User: The target is ribosome-binding factor A from the Parcubacteria group, possibly just one domain of it, and the binder is an 89-residue minibinder.

Target sequence: MKTTKAEKMREAIRHAAAEFMAEASNRTSLVTVTNVHLAKRGDSATVLITVFPDDKEKEALEFASRQGGALRDFISKRISLQRVPYISFALDVGEKNRQKLDELSNS

Starting binder: DRIRRLYRKYLEQLRLMEEFIERLKKSGMSKEELRRQLRRLYRHFKRFFQNFLEIVEEFEEGDNEEEKEEVISKFSSLKKKFKRAIKSI

Predicted starting complex, target first:
Amino acid sequence: MKTTKAEKMREAIRHAAAEFMAEASNRTSLVTVTNVHLAKRGDSATVLITVFPDDKEKEALEFASRQGGALRDFISKRISLQRVPYISFALDVGEKNRQKLDELSNS
Amino acid sequence: DRIRRLYRKYLEQLRLMEEFIERLKKSGMSKEELRRQLRRLYRHFKRFFQNFLEIVEEFEEGDNEEEKEEVISKFSSLKKKFKRAIKSI
């Protein structure tokens, strides 16, 4: 039960974060939500993002990190959760690894 | 209106991707670096498309169908532009 509910919660948060970030998008960089890591106790969630171009990564991550409270409020209005987890953001290093593998295996 | 606003945001982001393709082509970077950057941008495009499809699936059929089709059409044309740009290097 806990793993099934945790998976549904993780996906719900990912969808809300993707919608939120699309709404908050700007014209200086591309920010894409790729995944969410939910803590085992469900008390915190890390939203993973990718940013283009590379030189905008730090700025975008700083901006997104300041939006944690707003995203938490957005989630609370759309998802029926007893307790909304604390939201943080991080760059998706796994996405960078997948990009490197793609370069090696095909064009 | 929430749905329509979201579709417009997707169109804006797609236009930005198209602008980045043109900027990369004009940047003067090496062919190796250009290919690398275009492939990175294309991965952003593919993820963005995946997210769009998942979000749209949650909307009721028929609502804002014209705006939805405009976004889908832009995804299709931009995908062709990416493939052409990468192949031509």

What does the site look like?

Model: It spans a helix bearing the target's Arg14, His15, Glu19 and Glu23, a loop around Ser25, and strands carrying Leu30, Thr32, Thr50 and Phe52. The binder's first two helices lie across it. All structures and outcomes here are model predictions, and real binding may differ.

User: What happens with Lys9 to Phe, Arg43 to Lys and Glu58 to Ala in the binder?

Model: This mutant scores below the starting design. Phe9 trades the target's Glu23 for Ala22, Lys43 loses arginine's salt bridges to target Glu95 and Asp102, and Ala58 cannot hydrogen-bond to target His15. The lost polar contacts may matter, but no single mutation can be blamed.

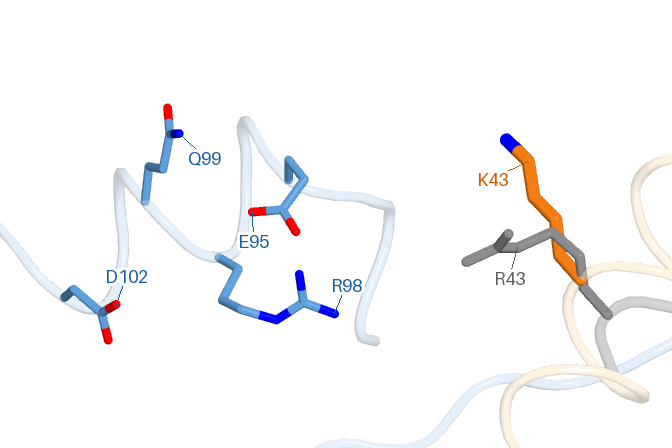
Binder Arg43 to Lys near target Glu95, Arg98 and Asp102, with the old side chain gray, the new one orange and target residues blue. Throughout, dashed lines are the polar contacts of just the one model drawn; a bond that most other predictions lack is treated as absent in the text.

User: And Gln13 to Lys, Glu54 to Lys and Ile55 to Tyr?

Model: The ranking hardly moves, so the starting design remains the current lead. Lys13 hydrogen-bonds to the target's Ser25 and Asn26, and Tyr55 reaches its His15 and Glu19. Lys54 swaps a salt bridge with target Arg14 for one with Glu11, but sits near Arg14's like charge. Gains and losses may cancel.

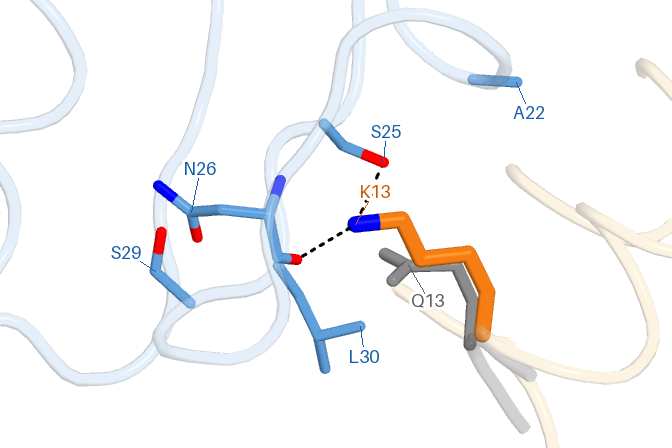
Binder Gln13 to Lys beside target Ser25 and Asn26.

User: What about Arg5 to Thr?

Model: It scores level with the current lead. The salt bridge to target Glu23 disappears while small contacts form elsewhere, suggesting that the bridge is dispensable.

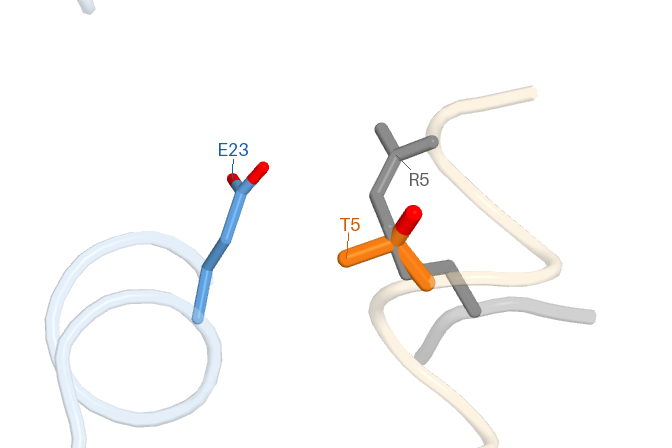
Binder Arg5 to Thr near target Glu23.

User: How does His44 to Tyr do?

Model: It ranks worse. On the second helix, His44 rests against the target's Thr50, Val51 and Phe52, whereas tyrosine keeps only Phe52. The larger ring probably fits poorly against this strand.

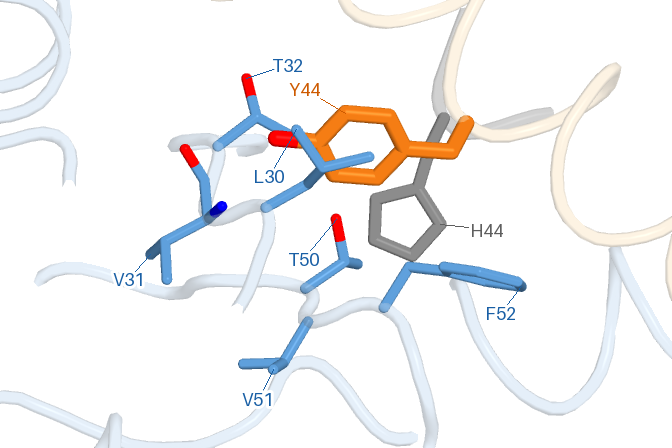
Binder His44 to Tyr by target Thr50, Val51 and Phe52.

User: Arg5 to Val with Leu16 to Ile?

Model: The score is about the same. Val5 gives up the bridge to target Glu23, and Ile16 meets target Arg27 and Leu30 just as leucine does. Neither is kept.

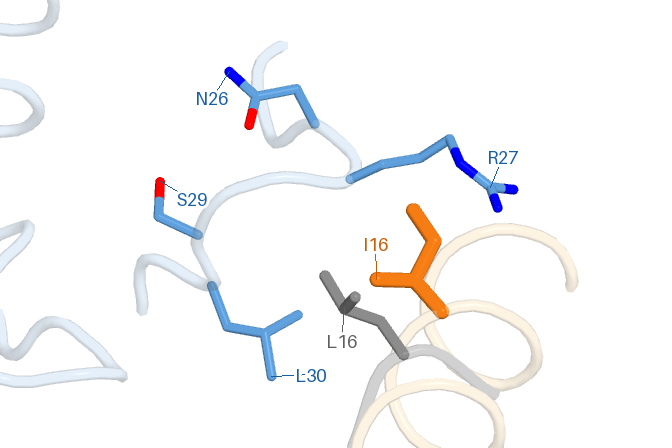
Binder Leu16 to Ile beside target Arg27 and Leu30.

User: What comes of Arg2 to Tyr and Arg47 to Thr?

Model: The pair scores above the starting design and becomes the current lead. Arg2 forms a salt bridge with target Glu19 but lies near the positive Arg78; tyrosine hydrogen-bonds to Glu19 and rests against both. Thr47 keeps contact with target Thr32, dropping a bridge to Glu95 and a close approach to Arg98. Both mutations plausibly relieve charge repulsion, though their shares are unknown.

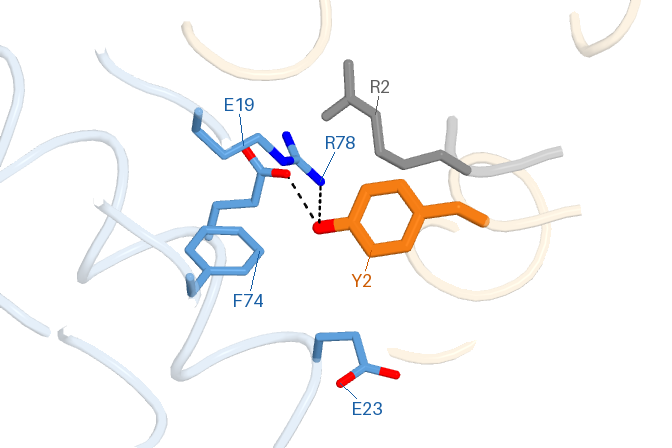
Binder Arg2 to Tyr near target Glu19 and Arg78.

User: Then Leu6 to Arg and Lys9 to Ser?

Model: That mutant ranks worse than the current lead. Arg6 gains a salt bridge to target Glu19 but loses leucine's contact with Glu23. The short Ser9 only grazes Glu23 and lacks lysine's hydrogen bond to the target's Ser25 backbone. A looser fit along the first helix may outweigh the new bridge.

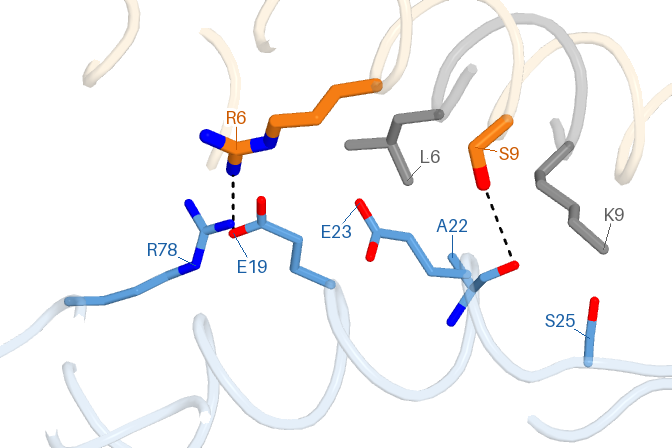
Binder Leu6 to Arg and Lys9 to Ser facing target Glu19, Glu23 and Ser25.

User: And His44 to Gln?

Model: It ranks better and joins Tyr2 and Thr47 in the current lead. Glutamine leaves target Val51 and Phe52, settles against Thr32 and Thr50, and hydrogen-bonds to Thr32 and the backbone of Leu30 and Thr50. A slender, flexible side chain seems to suit these strands better than either ring.

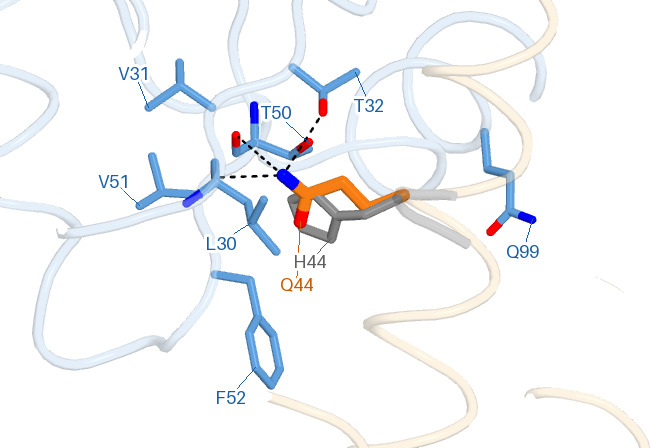
Binder His44 to Gln among target Leu30, Thr32 and Thr50.

User: What about Glu54 to Ala and Glu58 to Ser?

Model: There is no real change in rank. Ala54 exchanges the salt bridge with target Arg14 for contact with His15, and Ser58 loses an already faint touch on that histidine. Neither glutamate appears essential.

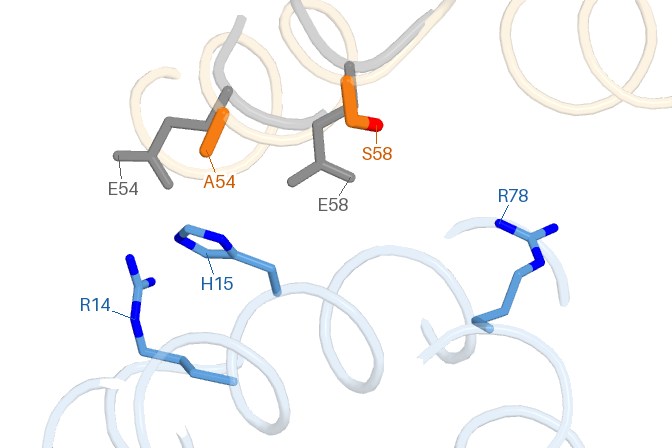
Binder Glu54 to Ala and Glu58 to Ser near target Arg14 and His15.

User: How does Asn51 to Gly fare?

Model: It scores below the current lead. Asn51 hydrogen-bonds to the target's Arg14 and Val33 backbone and leans on Ala18, linking helix and strand. Glycine does none of this, and the binder shifts position. Asparagine likely acts as an anchor, though glycine may also weaken the binder's helix.

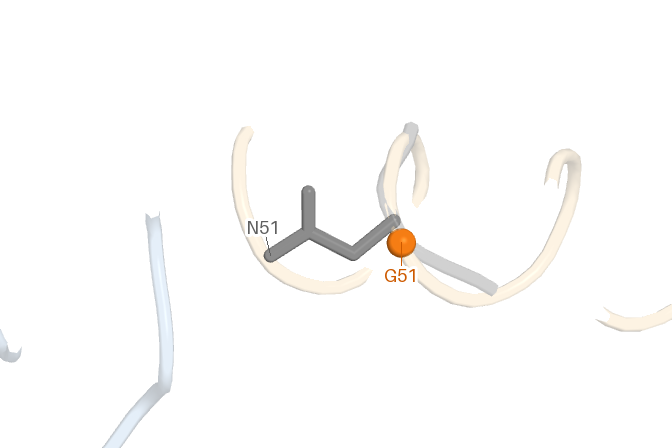
Binder Asn51 to Gly, with the old binder laid onto the new pose and no target residue close enough to draw.

User: Asp1 to Ser, Arg15 to Asp and Glu58 to Asp?

Model: Together they rank better, and all three enter the current lead. Ser1, like Asp1, stays clear of the target. Asp15 brushes target Arg27, placing a negative charge near a positive one, and binder Glu12 gains a backbone hydrogen bond to that arginine. Asp58 turns a faint contact with target His15 into a hydrogen bond. The credit cannot be divided.

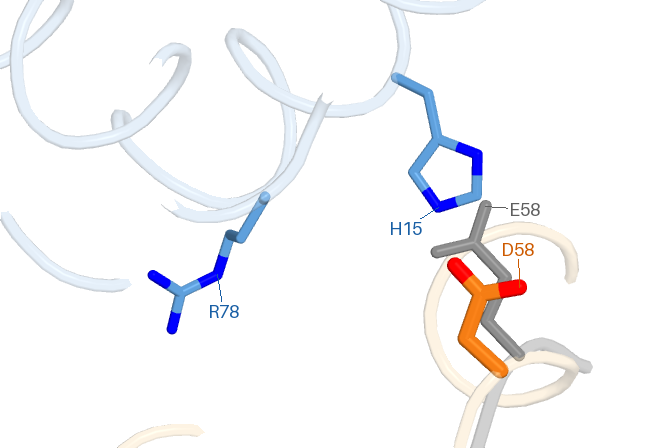
Binder Glu58 to Asp beside target His15.

User: What do Arg5 to Lys and Asp58 to Asn do?

Model: The mutant ranks alongside the current lead. Lys5 only skims target Glu23, and Asn58 lets go of target His15. Binder Glu54 picks up a hydrogen bond to that histidine, perhaps compensating.

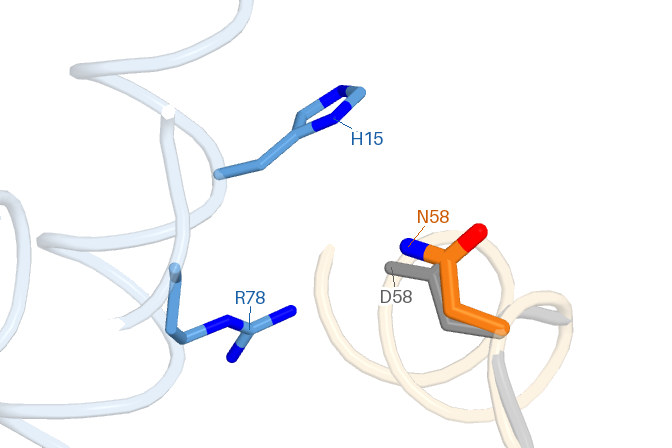
Binder Asp58 to Asn near target His15.

User: And Leu6 to Tyr, Lys9 to Tyr and Leu41 to Phe?

Model: This one scores far below the current lead. Tyr6 and Tyr9 leave target Glu23, landing on His15 and on Ala18 and Ala22 respectively. Phe41 keeps target Phe52 and adds Leu30, but the binder moves and its Tyr2 loses target Glu19. The added bulk may be too much for the original fit.

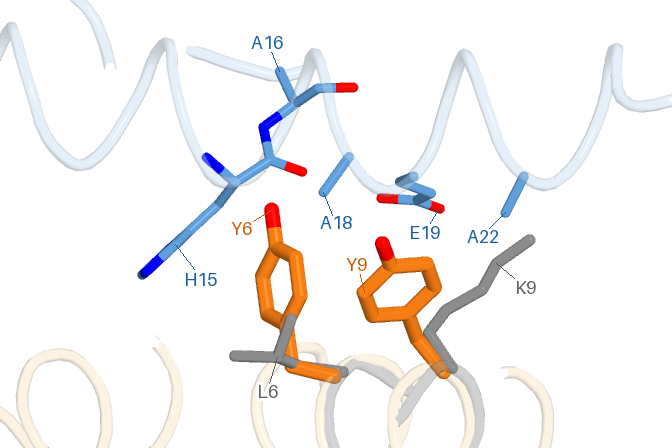
Binder Leu6 to Tyr and Lys9 to Tyr by target His15, Ala18 and Ala22, with the old binder laid onto the new pose.

User: What about Gln44 to Met?

Model: It scores about even, so glutamine stays. Methionine lacks the hydrogen bonds but lies against target Leu30, Thr32, Thr50, Val51 and Phe52. Nonpolar contact from a similarly flexible chain can apparently replace them.

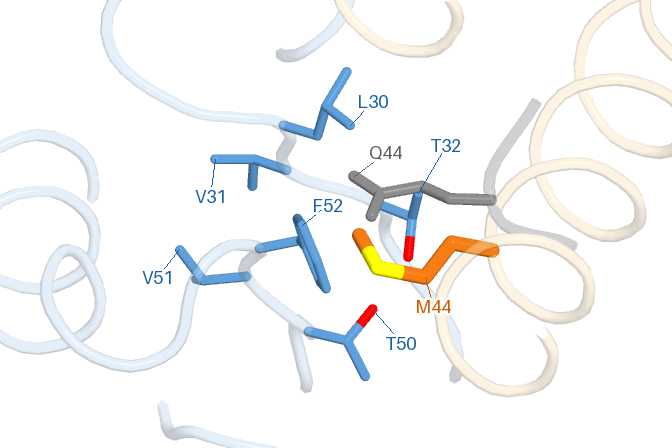
Binder Gln44 to Met among target Leu30, Thr32, Thr50 and Phe52.

User: Arg5 to Lys with Arg43 to Ser?

Model: The rank is essentially unchanged. Here Lys5 keeps the salt bridge to target Glu23, while Ser43 loses the one to target Glu95, which therefore seems optional.

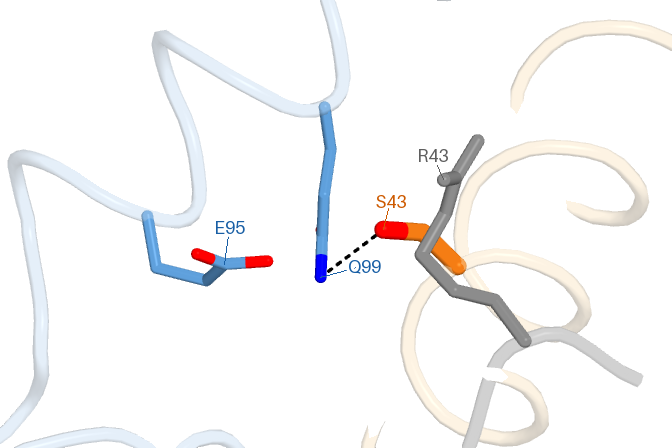
Binder Arg43 to Ser near target Glu95 and Gln99.

User: How does Phe20 to Glu do?

Model: It scores on a par with the current lead and is not kept. Phenylalanine covers target Leu30, Phe52 and Pro53, while glutamate retains only Phe52. Binder Gln37 also reaches Phe52, but the contacts do not fully explain this tolerance.

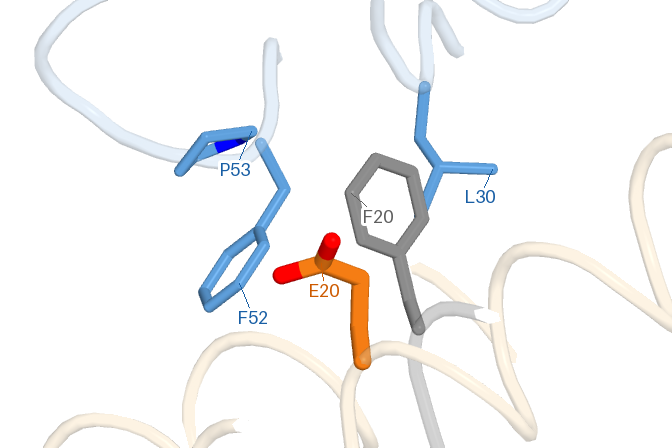
Binder Phe20 to Glu beside target Leu30, Phe52 and Pro53.

User: Which design is best overall?

Model: The one carrying Ser1, Tyr2, Asp15, Gln44, Thr47 and Asp58. It ranks far better than the start, with a confidently predicted interface.

Final binder: SYIRRLYRKYLEQLDLMEEFIERLKKSGMSKEELRRQLRRLYRQFKTFFQNFLEIVEDFEEGDNEEEKEEVISKFSSLKKKFKRAIKSI

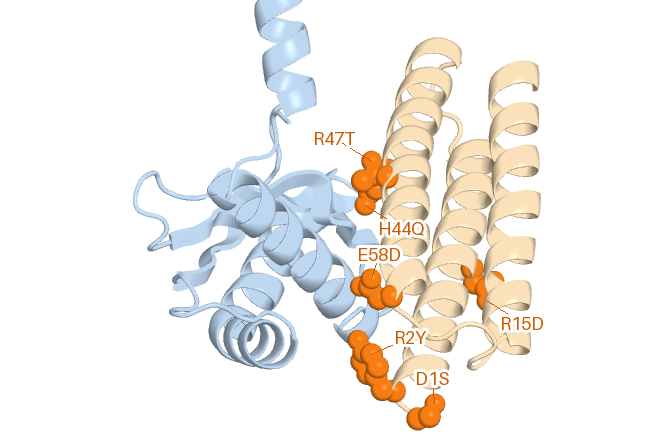
The final complex, with the target pale blue, the binder pale orange and side chains that differ from the start as orange spheres.

User: So what does this target want from a binder?

Model: The clearest preferences in the predictions are on the second helix: flexible glutamine or methionine at binder position 44, against target Thr32 and Thr50, and asparagine at 51, reaching target Arg14 and Val33. They disfavor tyrosine at 44 and glycine at 51.

From combined mutations, they tentatively favor uncharged Tyr2 and Thr47 near the target's arginines, Asp15 near its Arg27 and Asp58 by its His15. Leu6 and Lys9 look worth keeping against target Glu23, since every mutant replacing either ranks worse, especially the one with tyrosine at both.

Nonpolar binder residues such as Met17, Leu24 and Leu41 cover target Leu30 and Phe52, although position 20 accepts glutamate. Salt bridges from binder positions 5, 43 and 54 appear expendable, so the predictions favor a close fit and less like-charge crowding over extra charge pairs.